# A minibinder against a Caldithrix abyssi methyltransferase

The binder covers a patch of helices and loops on a methyltransferase from Caldithrix abyssi, where tyrosines, a histidine and small residues lie among positively charged arginines.

Target sequence: MSRYQTIYSLVKSIPPGRVCTYGAIAAMLPGVTARMVGYALHAGPREEEIPWWRVINGRGTISLPPHAGGEAQAALLKNEGVTFAANGRIDLERYLWQPAANH

Starting minibinder, 87 residues: DDDDEDDPDPNAPAARIRRGLRRMRRIRRRSKGGRRGRREIRRIRKRMLPDFKKLMKQLFKGEELENLTEEEYEKDLEEYVEESLNQ

The two are predicted to dock like this:
Amino acid sequence: MSRYQTIYSLVKSIPPGRVCTYGAIAAMLPGVTARMVGYALHAGPREEEIPWWRVINGRGTISLPPHAGGEAQAALLKNEGVTFAANGRIDLERYLWQPAANH
Amino acid sequence: DDDDEDDPDPNAPAARIRRGLRRMRRIRRRSKGGRRGRREIRRIRKRMLPDFKKLMKQLFKGEELENLTEEEYEKDLEEYVEESLNQ
């Protein structure tokens, strides 16, 4: 399985209404950098079932400019019940998904 | 048409990268991995580097992630293209 397939598989596991960060995904996958996650989700081949919008930066914000996908990402997250603060931040304490550390 | 990867902004770095990848896939299929095809793919990849770097800067602007050197960007782009073409 390619590193890109491992990124896609992990991202597909993020539940609706939850988010993860590029860095957190990379930390779970051998040989994967946060930059690779970003490229895989935003510039890679589109697969209809990859929830790319559920991955945000480590600050809890959407990195893409509004006209280059950022507005669409925000709308998709809002449709799943994710709330943005006035400064554009998502409360990671509330919304961050942690697949293996739910103790 | 189920792989329509067009963005609202066709000149965005991500959109240009996706178009370049589609072209590289067509070349690889047409050339069956031959030397002329590999050289053409390498040319397109080199032209893709500015968009690759710009997308990274957009995605990680204001992050504490370390910036890569030019050579590291080129290596990452080469690996990205190779893995993308092998899917």
């Amino acid at each position: 399985m390619s590193r890109y397939q491992t990124i896609y598989s992990l991202v597909k596991s993020i539940p609706p209404g939850r988010v993860c960060t590029y860095g957190a995904i990379a930390a779970m996958l051998p040989g994967v950098t946060a930059r690779m996650v970003g490229y895989a989700l935003h510039a890679g081949p589109r697969e209809e079932e990859i929830p790319w919008w559920r991955v945000i930066n480590g600050r809890g914000t959407i990195s893409l400019p509004p006209h280059a996908g950022g507005e669409a990402q925000a709308a998709l997250l809002k449709n799943e019940g994710v709330t943005f603060a006035a400064n554009g931040r998502i409360d990671l304490e509330r919304y961050l998904w942690q697949p293996a550390a739910n103790h | 048409d189920d792989d329509d990867e067009d963005d609202p902004d066709p000149n965005a770095p991500a959109a240009r990268i996706r178009r370049g990848l589609r072209r590289m896939r067509r070349i690889r299929r047409r050339s069956k991995g031959g030397r002329r095809g590999r050289r053409e793919i390498r040319r397109i990849r080199k032209r893709m580097l500015p968009d690759f770097k710009k997308l990274m800067k957009q995605l990680f602007k204001g992050e504490e992630l370390e910036n890569l050197t030019e050579e590291e960007y080129e290596k990452d782009l080469e690996e990205y293209v190779e893995e993308s073409l092998n899917q």

Every structure and binding outcome described here is computed, and none is measured. Swaps are always in the binder, and target residues are labelled as such.

## 1. E63K and E66S

Predicted engagement of the target by the E63K, E66S variant is essentially unchanged. Binder loop residue E63 only grazes target N57, G58 and R59, while K63 and both versions of loop position 66 make no lasting contact. Binder D7 loses its salt bridge to target R46 at no apparent cost. The starting design remains the running best.

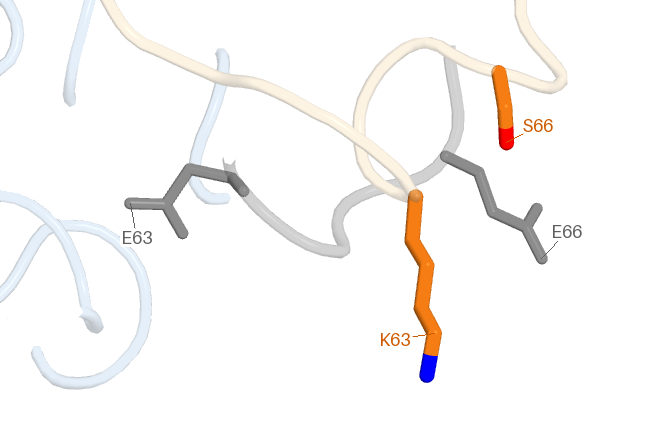
E63K and E66S, with the old binder laid onto the new pose, old side chains gray and new ones orange; target residues, blue in other close-ups, are too distant to appear. Throughout, dashed lines are the polar contacts of just the one model drawn; the text counts only contacts that most of the models share.

## 2. E63N

The swap is E63N, and the modelled hold on the target is neither tighter nor looser. Asparagine gives up the same glancing loop contacts, which suggests they contribute little. It is not kept.

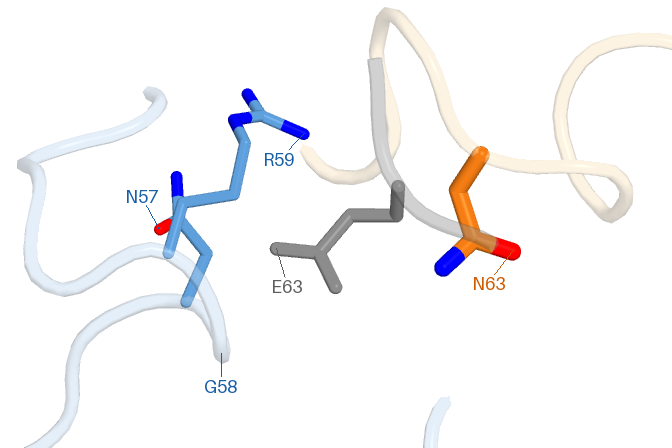
E63N beside target N57, G58 and R59.

## 3. D2E and Q58E

The D2E, Q58E variant is expected to bind much as the running best does. Binder position 2, in helix 1, makes no stable contact either way. In helix 3, Q58 rests against target P65, whereas E58 only brushes target S63 and P65. That packing seems dispensable, and neither swap is kept.

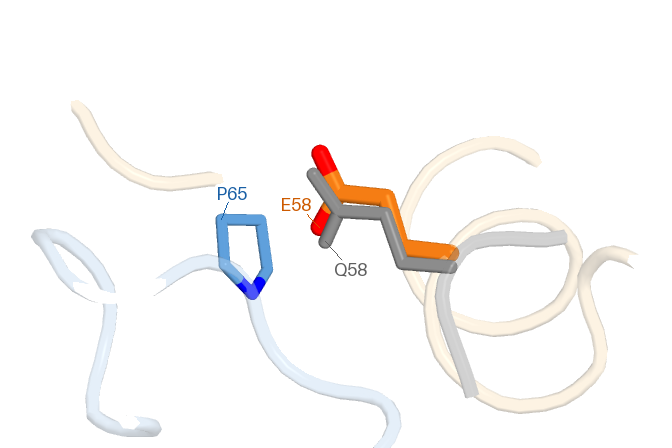
Q58E beside target P65.

## 4. I17T and L59F

The I17T, L59F variant is predicted to associate about as readily as the running best. In helix 2, threonine loses the isoleucine's packing against target A43. In helix 3, F59 keeps the leucine's contacts with target G38, S63 and L64 but trades target H42 for Y22. The binder shifts, with gains and losses elsewhere that may cancel. Neither swap goes forward.

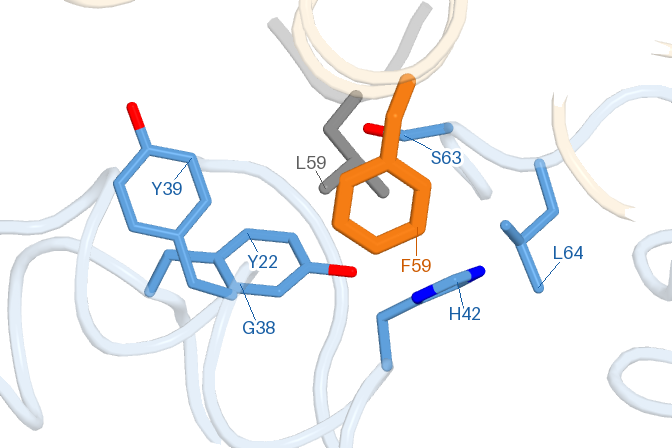
L59F among target Y22, G38, Y39, H42, S63 and L64.

## 5. Y80F

After Y80F, the predicted affinity is higher. In helix 4, binder Y80 lies against target Y4 and Y39 and hydrogen-bonds to the backbone of target A43. Phenylalanine lacks the hydroxyl for that bond, but keeps both aromatic neighbours and packs against target A43 and G44. Burying a hydroxyl means stripping away its water, a cost the bond may not repay. This variant becomes the running best.

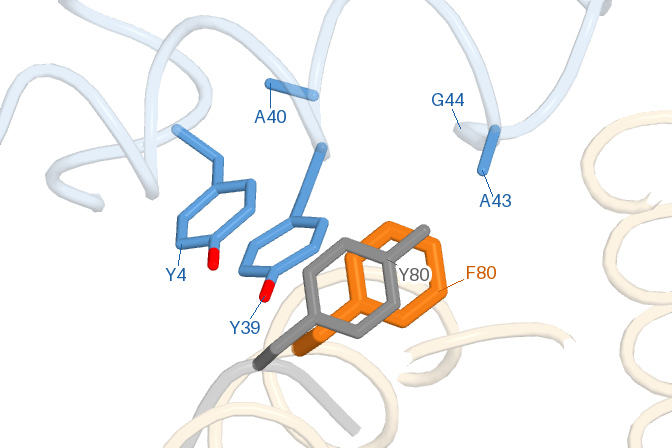
Y80F among target Y4, Y39, A40, A43 and G44.

## 6. D9E and G34R

With D9E and G34R, computed engagement of the target intensifies. Both sit in binder loops: position 9 goes from skimming target H67 to skimming target H42, and position 34 has no regular partner before or after.

Nearby, binder P10 now meets target G69, and binder N11 packs against target A68 and hydrogen-bonds to its backbone, while binder D7 loses its salt bridge. These new loop contacts may explain the gain, though neither swap can be credited alone. Both are carried forward.

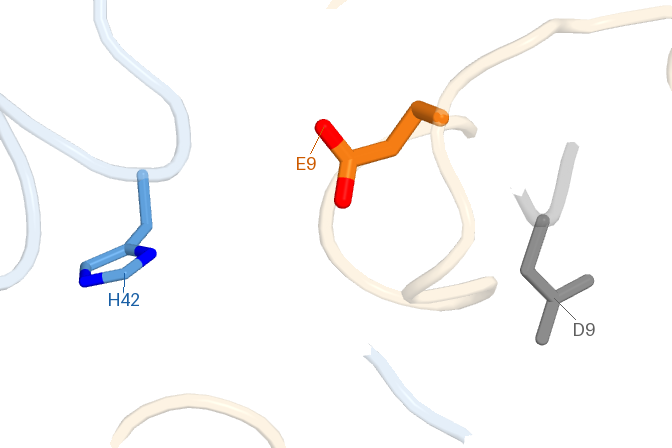
D9E near target H42, with the old binder laid onto the new pose.

## 7. F80K

The swap is F80K, and the modelled hold is looser. Lysine still reaches target Y4, Y39 and A43 and adds a hydrogen bond to target Y8, but loses target G44. The binder's P10 and N11 contacts also disappear. With phenylalanine ahead of both tyrosine and lysine, this site appears to prefer a nonpolar ring. F80 stays.

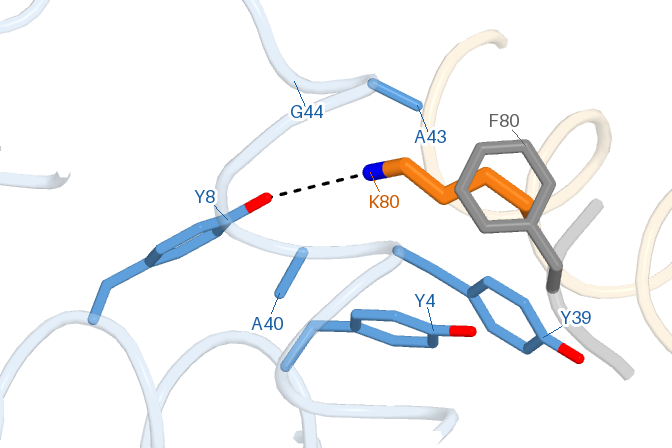
F80K among target Y4, Y8, Y39, A40, A43 and G44.

## 8. D76P

The D76P variant is expected to bind less avidly than the running best. In helix 4, binder D76 forms a salt bridge with target R35 and leans on target Y39. Proline keeps only the latter contact, and binder L68 also parts from target R35. The missing charge may be responsible, as may proline's tendency to disrupt helices. D76 stays.

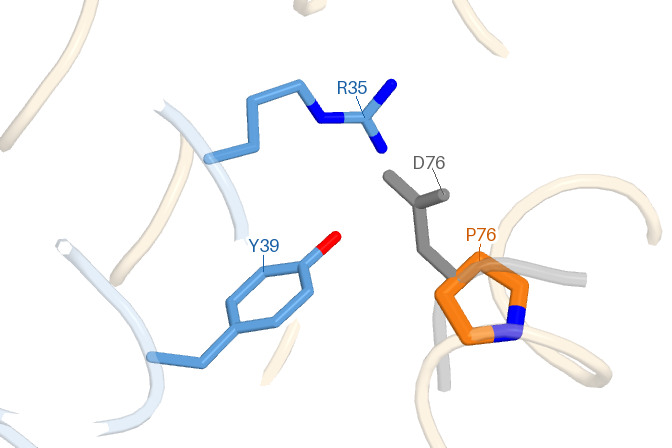
D76P beside target R35 and Y39.

## 9. G62A

The G62A variant is predicted to associate about as readily as the running best. Alanine loses this loop glycine's faint contact with target R59. That arginine also loses a hydrogen bond to the backbone of binder K61 but gains a salt bridge to binder E64, perhaps an even exchange. The swap is not kept.

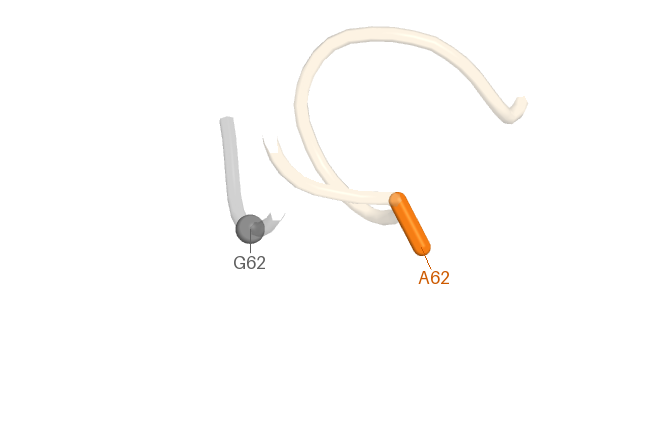
G62A, with the old binder laid onto the new pose and no target residue near enough to draw.

## 10. N67Y and E79N

After N67Y and E79N, the predicted affinity is lower. Binder loop position 67 has no stable partner in either form. In helix 4, neutral N79 loses the glutamate's salt bridge to target R3. That is a plausible cause, but the swaps come together and the binder's P10 and N11 contacts vanish too. Both swaps are dropped.

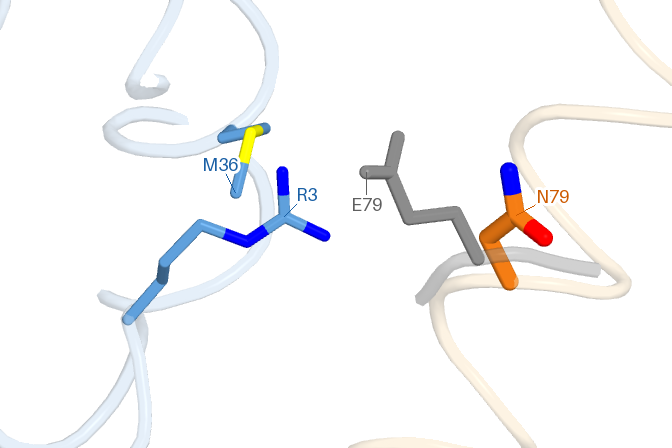
E79N beside target R3 and M36.

## 11. R18Y and E83D

With R18Y and E83D, computed engagement wanes. In helix 2, binder R18 hydrogen-bonds to the backbone of target H42 and packs against target A43 and R46; tyrosine lies against target P45 and R46 without that bond. In helix 4, the shorter D83 keeps the salt bridge to target R3 but loses the hydrogen bond to its backbone. Either lost bond could matter, and neither swap is kept.

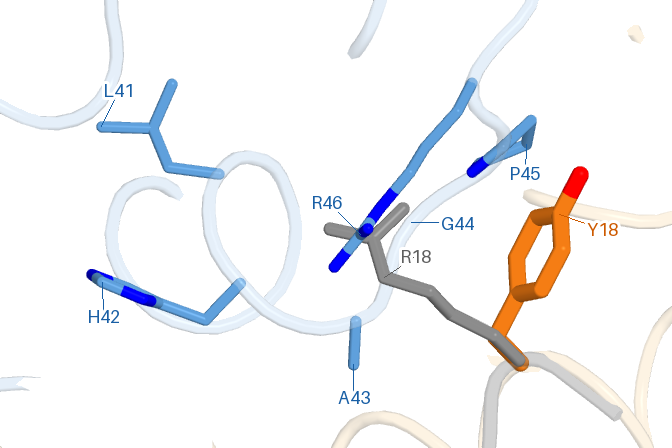
R18Y along target residues L41 through R46.

## 12. M56T and E63N

The swaps are M56T and E63N, and the modelled hold is tighter. In helix 3, binder M56 packs against target R35 and Y39. The smaller threonine leaves the arginine but keeps the tyrosine and adds a hydrogen bond to it. Binder E63, which by now forms a salt bridge with target R59, becomes an asparagine that only grazes it. Binder Q87 gains contact with target P45.

The earlier neutral result for E63N hints that threonine drives the gain, but that comparison involves a different background. Both swaps join the running best.

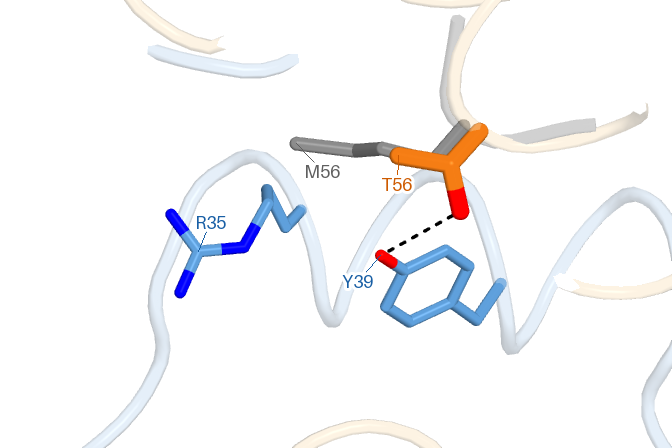
M56T beside target R35 and Y39.

## 13. F52Y and L65I

The F52Y, L65I variant is expected to bind far less avidly than the running best. Either ring at binder position 52, in helix 3, sits against target Y39, and loop residue I65 meets target R35 more fully than leucine does. Binder D76 loses a hydrogen bond to target Y39, and binder Q87 leaves target P45. These modest changes do not readily explain so large a drop. Both swaps are discarded.

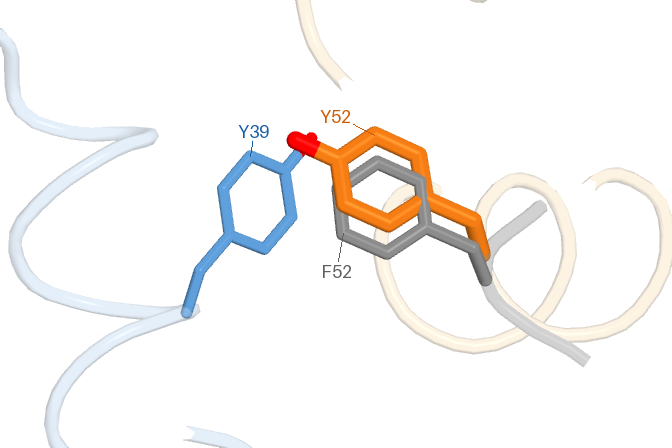
F52Y beside target Y39.

## 14. N11F and L55Y

The N11F, L55Y variant is predicted to associate far less readily than the running best. In the binder loop, F11 loses the asparagine's hydrogen bond and packing with target A68, and neighbouring P10 leaves target G69. In helix 3, L55 touches target H42; the bulkier tyrosine also reaches target Y39 and A43 and hydrogen-bonds to the backbone of target G38. Loop release or crowding may outweigh those additions. Neither swap is kept.

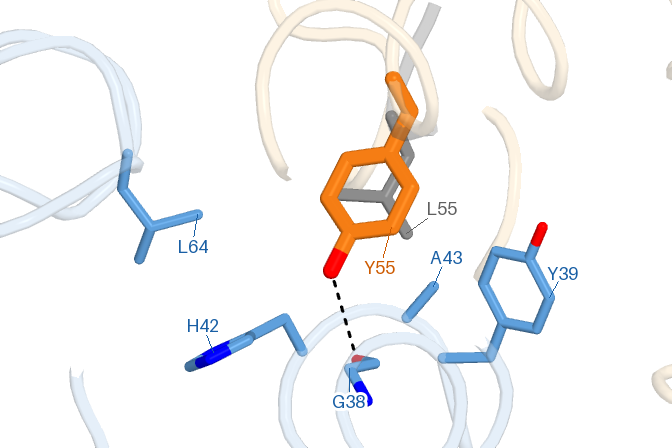
L55Y among target G38, Y39, H42, A43 and L64.

## 15. R25Y

After R25Y, the predicted affinity is about the same. Binder R25, in helix 2, only skims target P45, and tyrosine finds no lasting partner, as suits a peripheral position. The running best stands.

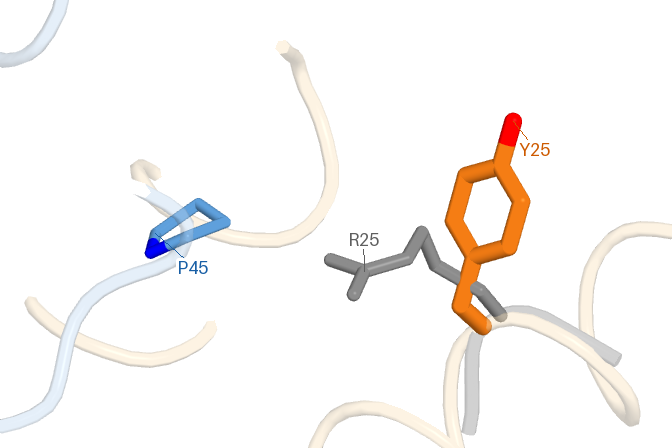
R25Y near target P45.

## 16. R18L

With R18L, computed engagement weakens. Leucine meets target P45 but gives up the arginine's bond to the target H42 backbone and its packing against target A43. Binder Q87 also loses target P45. Both replacements tried at position 18 lack that bond, suggesting that arginine's contacts outweigh any repulsion from nearby target R46. R18 stays.

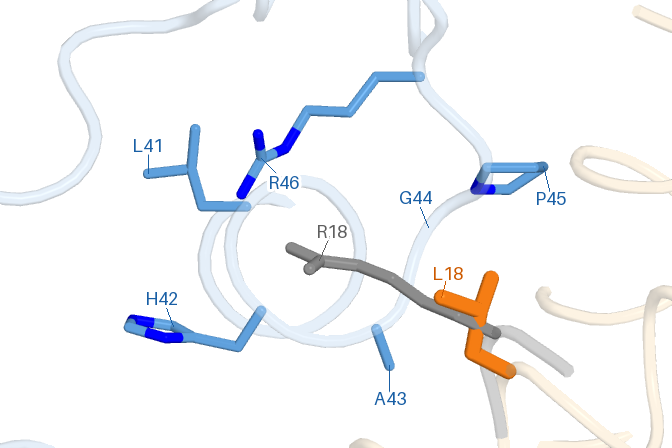
R18L along target residues L41 through R46.

## 17. I17Y and N86H

The swaps are I17Y and N86H, and the modelled hold is far looser. In helix 2, Y17 packs against target A43 as isoleucine does, while loop position 86 loses a faint contact with target S2. Binder R25 gains a salt bridge to target E47, and binder Q87 leaves target P45. Tyrosine may be too bulky here, but the contacts leave the size of the loss unexplained. Both swaps are dropped.

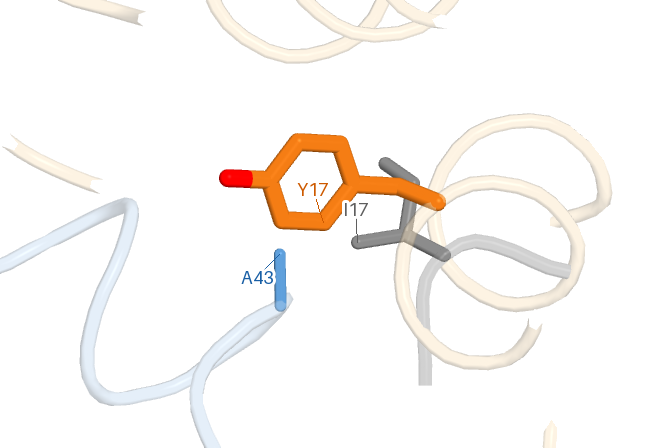
I17Y beside target A43.

## The final design and what the target wants

The overall best is variant 12, which carries D9E, G34R, M56T, E63N and Y80F. It is predicted to bind far better than the start, with a confidently modelled interface.

Final sequence: DDDDEDDPEPNAPAARIRRGLRRMRRIRRRSKGRRRGRREIRRIRKRMLPDFKKLTKQLFKGNELENLTEEEYEKDLEEFVEESLNQ

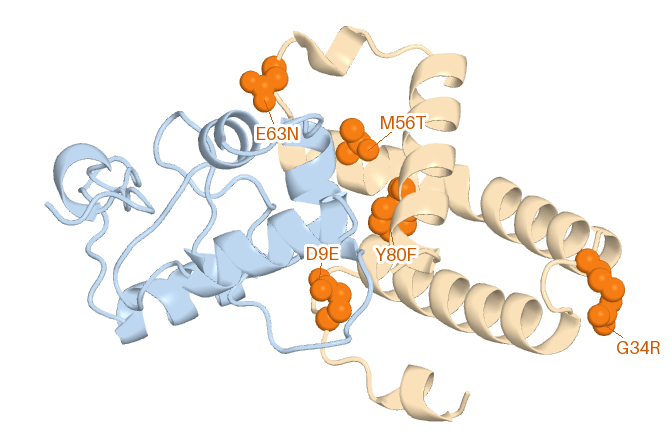
The final complex, with the target pale blue, the binder pale orange and side chains that differ from the start as orange spheres.

The predictions favor a largely nonpolar core around target Y39, H42 and A43, supplied by binder I17, F52, L55, L59 and F80, with binder F60 covering target Y22, A34 and R35. The clearest evidence is for phenylalanine at position 80. A small hydrogen-bonding side chain at binder position 56 also appears helpful, though it is tested only in a pair.

Around that core, the predictions favor acidic residues at binder positions 76, 79 and 83, facing target R35 and R3, and side chains that bond to the target backbone, as binder N11, R18 and E83 do. Binder positions 25, 62 and 63 tolerate the swaps tried.

The predictions argue against lysine at binder position 80, proline at 76 and losing arginine at 18. Less certainly, since the evidence comes from paired swaps, they also disfavor neutralizing position 79, phenylalanine at 11 and tyrosine at 17, 52 or 55.